Q: The target is the Spx/MgsR family RNA polymerase-binding regulatory protein from Lactococcus garvieae.

Target sequence: MIKIYTTSSASSRKAIDWLVSHNLNFKEINWKSHSMTMEEFFKILSLTEKGISEIISKKCLAYHTFSTSLNNLTLEEVFMCVQAQKALLRVPLIFDEHHLQVGFNSDDIRQFIPREVRKVKRNY

Starting minibinder: SPLEEARKLLSQLKKAAEKRAKKGGGKGEEEAKKLKKKAKRLFFLFIMAKDEDSKKAAIDKLKEAVKAVKEADDDQ

Predicted structure:
Amino acid sequence: MIKIYTTSSASSRKAIDWLVSHNLNFKEINWKSHSMTMEEFFKILSLTEKGISEIISKKCLAYHTFSTSLNNLTLEEVFMCVQAQKALLRVPLIFDEHHLQVGFNSDDIRQFIPREVRKVKRNY
Amino acid sequence: SPLEEARKLLSQLKKAAEKRAKKGGGKGEEEAKKLKKKAKRLFFLFIMAKDEDSKKAAIDKLKEAVKAVKEADDDQ
Repeated sequence: MIKIYTTSSASSRKAIDWLVSHNLNFKEINWKSHSMTMEEFFKILSLTEKGISEIISKKCLAYHTFSTSLNNLTLEEVFMCVQAQKALLRVPLIFDEHHLQVGFNSDDIRQFIPREVRKVKRNY
Repeated sequence: SPLEEARKLLSQLKKAAEKRAKKGGGKGEEEAKKLKKKAKRLFFLFIMAKDEDSKKAAIDKLKEAVKAVKEADDDQ
């Protein structure tokens, strides 16, 4: 099942509209009003290719100071910082059991379309 | 190192929060949640401190929080 962490941003809205337009089932979670569990945080990290740097916002004012400490922190400590300053997390954050999309990219988000649906298009 | 000191103080605050939660009831759970939130915020402020004086001040705030929970325990 697809989960998506969102804010009121334009990119979050685009991601939601894309999922709806493709008739995909998903659970939307408002990042400002909800906490992420440590278990879910580690699951998301397991789906990254480069680790924590993929999900930390480089545009957040806190990023520049936070990044100097990042390599010295445990993953639990990074999780605590992200919970304390939610602007550190890149949103929309979209994932299921096997796939991760950080931010909105109209090509990369297609990874959430079931393989069977993609193969039907090829059978023409 | 200052980071190891902050970790030690954070650990003490987490243990104090668990103690509150174990005493039970909605009030104990609420106190534990507030203490956990405070601990996370104080640790984040330590991480974000840019110079030695600011890091020392953040450590002092962590120490104050630990002292307060220990004094509350001693008043039992």

A: All structures here are computed models, and every effect on binding is a prediction drawn from them rather than a measurement.

Q: Binder residue F44, on helix 2, lies against the target's C81, A84 and Q85. What does F44L do?

A: It performs about the same in silico, so the starting design remains the incumbent. L44 meets the target's M80 and C81. Binder L3 gains target L73, binder M48 trades target A62 and T65 for Q85, and binder K14 loses its salt bridge to target E76. The gains and losses may roughly cancel.

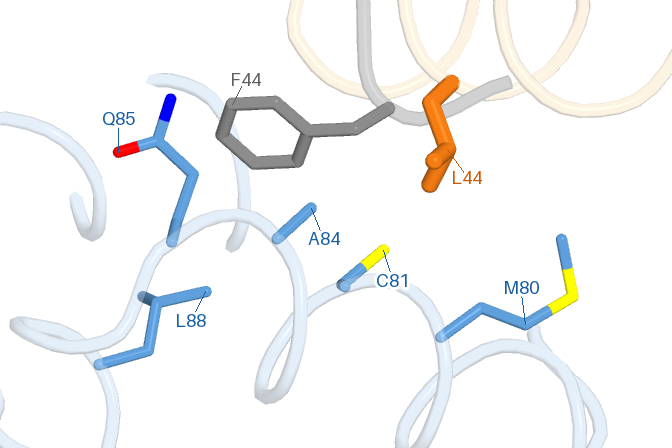
F44L beside target M80, C81, A84, Q85 and L88, with the old side chain gray, the new one orange and target residues blue. Throughout, dashed lines are the polar contacts of just the one model drawn; the discussion ignores those that don't recur across predictions.

Q: On binder helix 1, L3 only grazes the target's N72 and L73. How does L3K fare?

A: It ties with the incumbent and is not kept. K3 donates a hydrogen bond to the backbone of N72, but at this edge of the interface, competition from water may leave little net benefit.

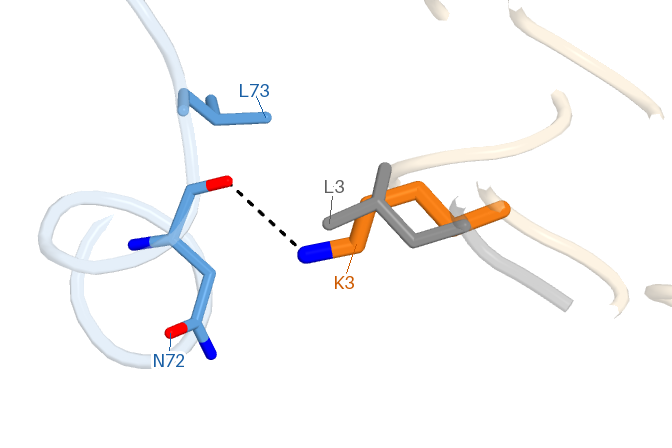
L3K with target N72 and L73.

Q: What about R7K with F44I? Binder R7, on helix 1, hydrogen-bonds to the target's N72 backbone and forms a salt bridge with its E77, while F44 covers C81, A84 and Q85.

A: This variant underperforms in silico, and the model cannot place it reliably on the target. Lysine has less reach and fewer hydrogen-bond donors than arginine, and isoleucine lacks phenylalanine's flat ring. Either change could be responsible.

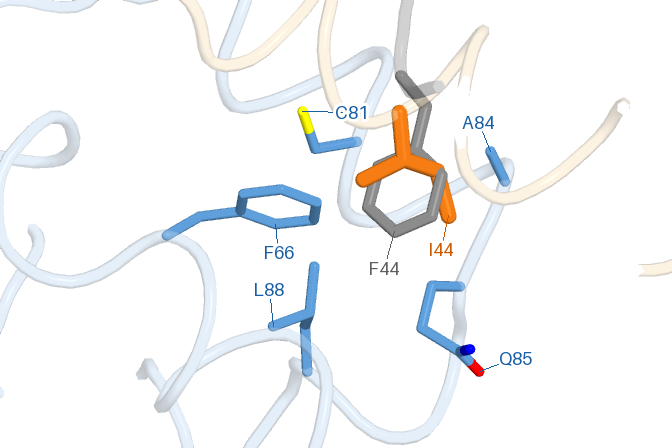
F44I with target F66, C81, A84, Q85 and L88.

Q: On binder helix 2, K40 rests against target M80 and R41 just brushes target A84. What comes of K40Y with R41Q?

A: The pair outperforms in silico and becomes the incumbent. Y40 still lies on M80, and Q41 still only skims A84. An aromatic ring is a good partner for methionine's sulfur, which could explain the gain, but the two changes are not separated here.

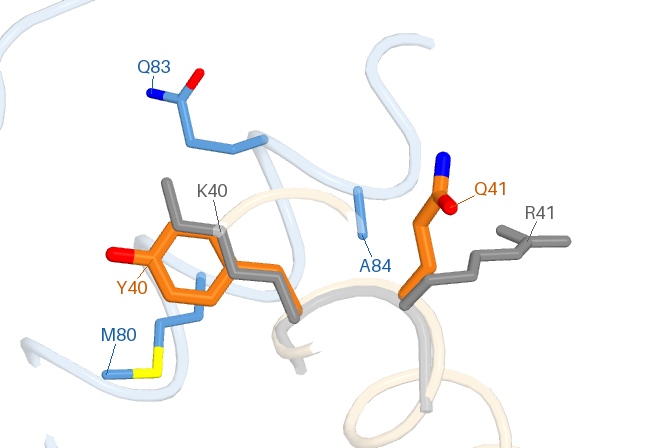
K40Y and R41Q with target M80, Q83 and A84.

Q: Binder K8, on helix 1, has no lasting contact with the target, and K50, in the loop after helix 2, lightly touches target T65. How do K8A and K50G do together?

A: They underperform by a wide margin in silico, leaving no dependable bound arrangement. Such sparse contacts do not explain the drop. Glycine might loosen the end of helix 2, or the loss of positive charge might matter.

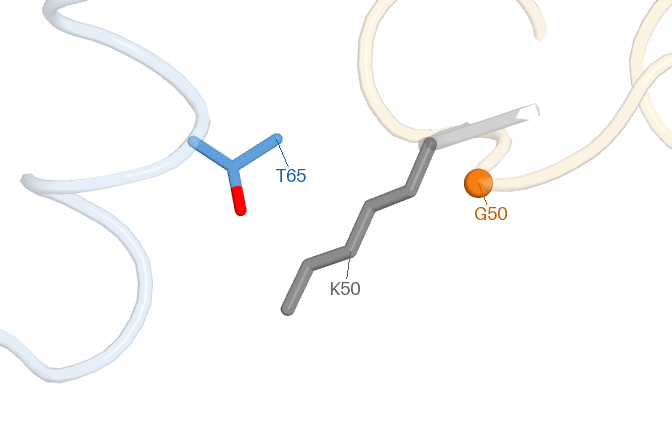
K50G with target T65.

Q: In the incumbent, I47 on binder helix 2 contacts target L73. What happens with I47V?

A: The variant outperforms the incumbent in silico and replaces it. V47 reaches the target's F66, L73 and C81, and binder F43 now also meets L73. Trimming a methyl group probably lets the helix settle more snugly into this nonpolar patch.

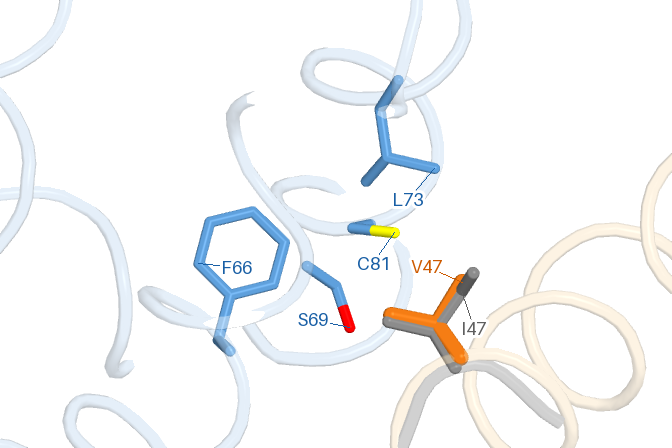
I47V with target F66, S69, L73 and C81.

Q: Its neighbor on the binder, M48, lies across the target's A62, T65 and F66. What does M48I do?

A: The prediction is essentially unchanged, so M48 stays. I48 holds A62 and T65 but not F66. The site seems to accept either of these medium-sized nonpolar side chains.

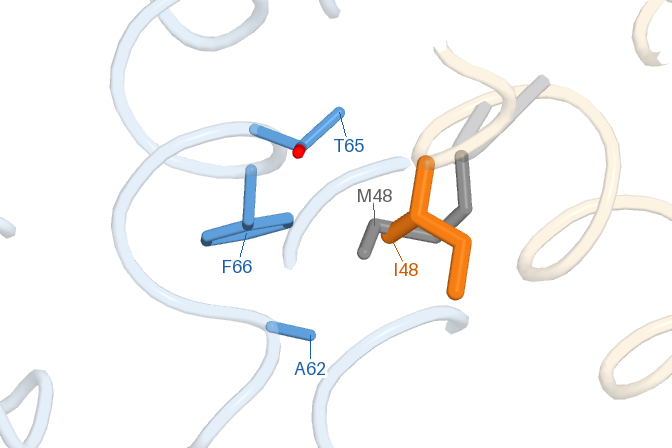
M48I with target A62, T65 and F66.

Q: And V47Y with M48F? Binder V47 sits against target F66, L73 and C81, and M48 against A62, T65 and F66.

A: In silico, this underperforms badly, and the binder's position becomes uncertain. Adjacent rings probably crowd a surface that accommodates smaller aliphatic groups, though neither change can be blamed individually.

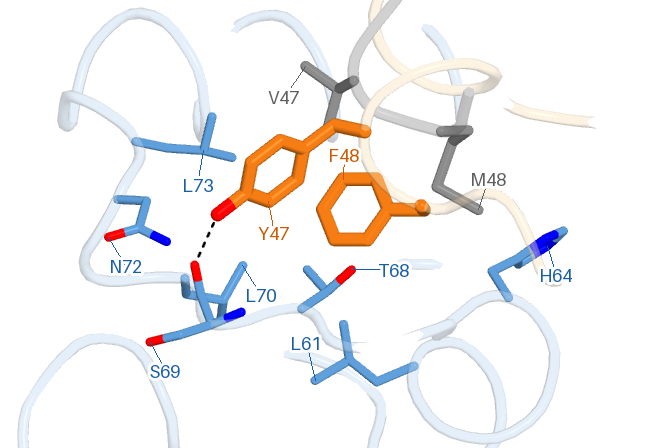
V47Y and M48F with target L61, H64, T68, S69, L70, N72 and L73.

Q: K14, on binder helix 1, forms a salt bridge with target E76 and leans on target M80. How does K14R compare?

A: It outperforms in silico and is carried forward. R14 keeps the same partners, so the contacts alone do not explain the gain. Arginine's broad, flat guanidinium group may pair better with the carboxylate while lying against the methionine.

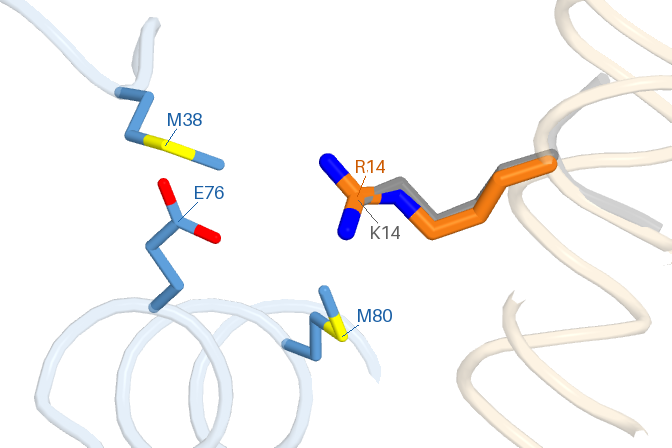
K14R with target M38, E76 and M80.

Q: D74, on binder helix 3, makes no persistent contact with the target. What is the effect of D74A?

A: The variant comes out level in silico, and the incumbent stands. A74 is also clear of the target, so this charge appears to matter little.

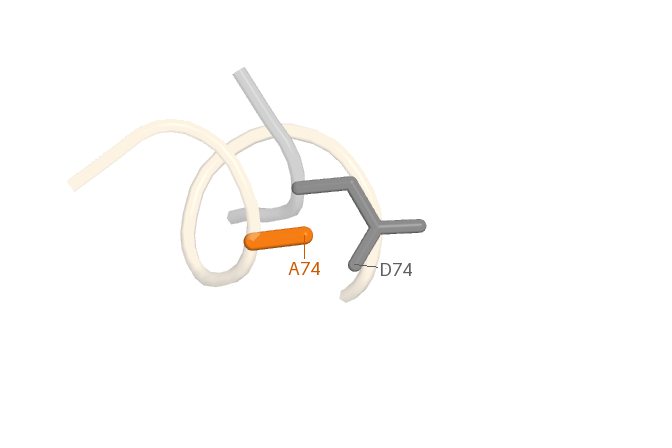
D74A, with no target residue near enough to draw.

Q: Binder Y40 lies on target M80. What about Y40E?

A: It underperforms in silico and is dropped. E40 still reaches M80, but a carboxylate is probably a poorer partner for methionine than a ring is. Because this change comes alone, it supports a role for tyrosine itself.

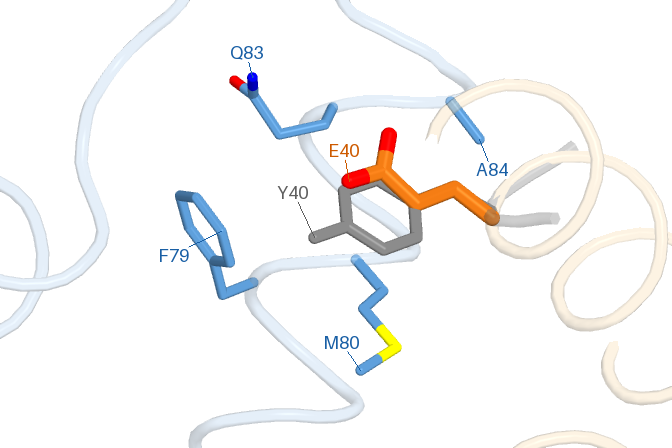
Y40E with target F79, M80, Q83 and A84.

Q: What if M48I comes with S54K? Binder M48 touches target A62, T65 and F66, while S54, on helix 3, does not engage the target.

A: Together they outperform in silico, giving a new incumbent. I48 retains those partners, and K54 stays off the target. On helix 2, binder K36 gains target M80, K37 gains A84, and Q41 hydrogen-bonds to the A84 backbone. On helix 1, L10 and R14 lose M80, and R7 loses its close packing with E77 but keeps the salt bridge.

M48I alone was neutral in an earlier incumbent, so S54K or the combination may shift how the binder sits.

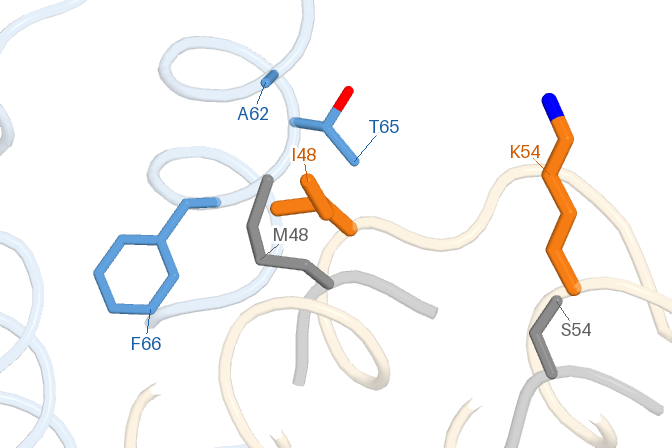
M48I and S54K with target A62, T65 and F66.

Q: Neither E18 on binder helix 1 nor V69 on helix 3 has a stable target contact. How does E18A with V69A fare?

A: The variant underperforms in silico. Neither alanine engages the target, yet the interface shifts. Binder L10 and R14 regain target M80 and F44 meets C81, while K36 loses M80, K37 loses A84, and Q41 loses its hydrogen bond. The effect is presumably indirect, perhaps through altered packing among the binder's helices.

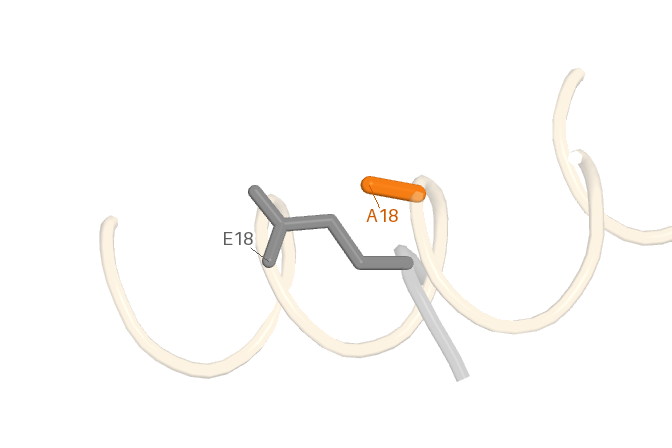
E18A, with no target residue within drawing range.

Q: Returning to binder Y40, which rests on target M80, what does Y40L do?

A: It underperforms heavily in silico. L40 still touches M80. Binder L3, R14 and F44 pick up target N72, M80 and C81 respectively, but the K36 and K37 contacts and Q41's hydrogen bond disappear. Since both leucine and glutamate fall short, the position seems to favor tyrosine's ring, and nonpolar character alone is not enough.

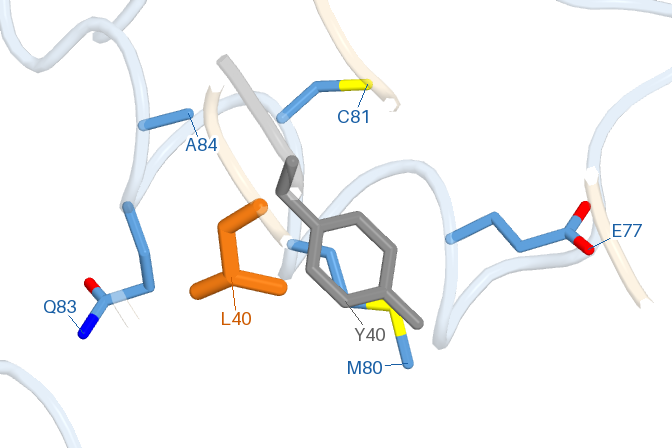
Y40L with target E77, M80, C81, Q83 and A84.

Q: Binder G26, on helix 2, and Q76, at the C-terminus, both lack regular contact with the target. What follows from G26E with Q76N?

A: There is no appreciable difference in silico, and neither is kept. The new residues also stay out of the interface, which probably accounts for the tie.

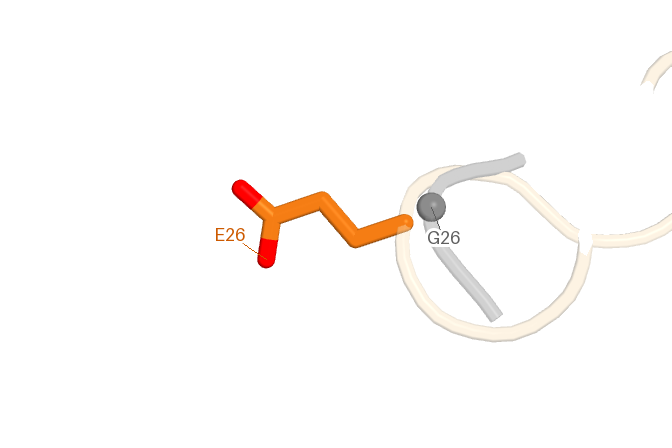
G26E, with no target residue close enough to show.

Q: Binder Q41 rests on target A84 and hydrogen-bonds to its backbone, and F44 now nestles among the target's Y63, F66, Q85 and L88. How about Q41M with F44H?

A: This variant greatly underperforms in silico, with no trustworthy placement on the target. Methionine's side chain cannot donate that hydrogen bond, and histidine brings a smaller, polar ring into a largely nonpolar pocket. Either or both could cause the loss.

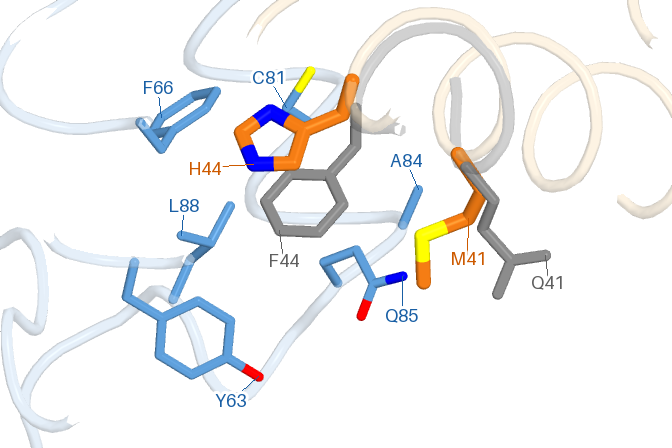
Q41M and F44H, laid onto the earlier design's pose, with target Y63, F66, C81, A84, Q85 and L88.

Q: And F44V with I48P? Binder F44 contacts target Y63, F66, Q85 and L88, and I48 contacts A62, T65 and F66.

A: The pair underperforms sharply in silico, and no convincing complex emerges. Valine probably underfills the pocket, and proline, which lacks a backbone amide hydrogen, may distort helix 2. Their contributions cannot be told apart.

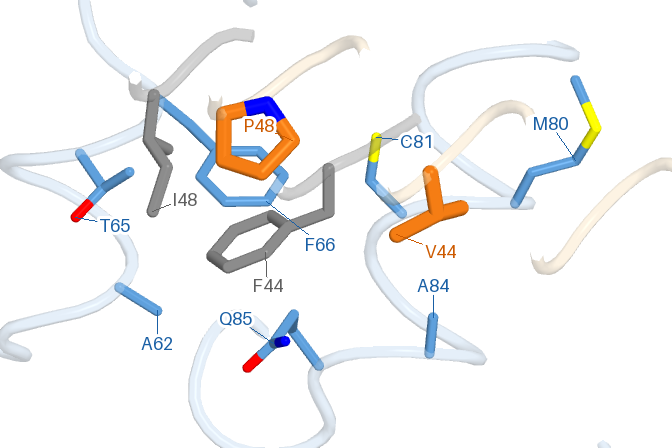
F44V and I48P with target A62, T65, F66, M80, C81, A84 and Q85.

Q: Which design comes out best overall?

A: The incumbent carrying K14R, K40Y, R41Q, I47V, M48I and S54K. It far outperforms the starting design in silico, and its interface is predicted with confidence.

Final sequence: SPLEEARKLLSQLRKAAEKRAKKGGGKGEEEAKKLKKKAYQLFFLFVIAKDEDKKKAAIDKLKEAVKAVKEADDDQ

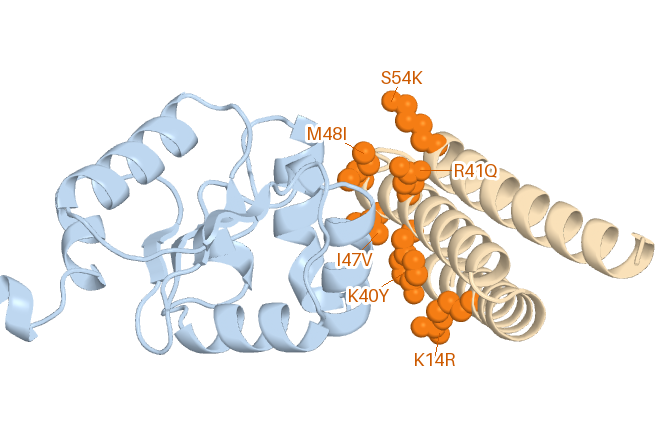
The whole final complex, with the target pale blue, the binder pale orange and side chains that differ from the start as orange spheres.

Q: What does this target want from a binder?

A: The predictions favor a nonpolar stripe along binder helix 2. F43 covers the target's L73, E77 and C81, and F44 sits among Y63, F66, Q85 and L88, although leucine was tolerated there in the starting design. Position 47 favors a small valine against F66 and L73, and position 48 takes isoleucine or methionine over A62, T65 and F66. Position 40 favors tyrosine on target M80.

Polar residues border this stripe. Binder R7 engages the target's N72 backbone and E77, Q41 hydrogen-bonds to the A84 backbone, and K36 and K37 lie against M80 and A84. Arginine is preferred to lysine at binder position 14, though it is not among the final model's main contacts.

The predictions argue against leucine or glutamate at binder position 40. With less certainty, because the changes came in pairs, they disfavor rings at both 47 and 48, isoleucine, valine or histidine at 44, lysine at 7, methionine at 41, proline at 48 and glycine at 50. Residues away from the interface also call for care, since changing them can shift how the binder is predicted to sit.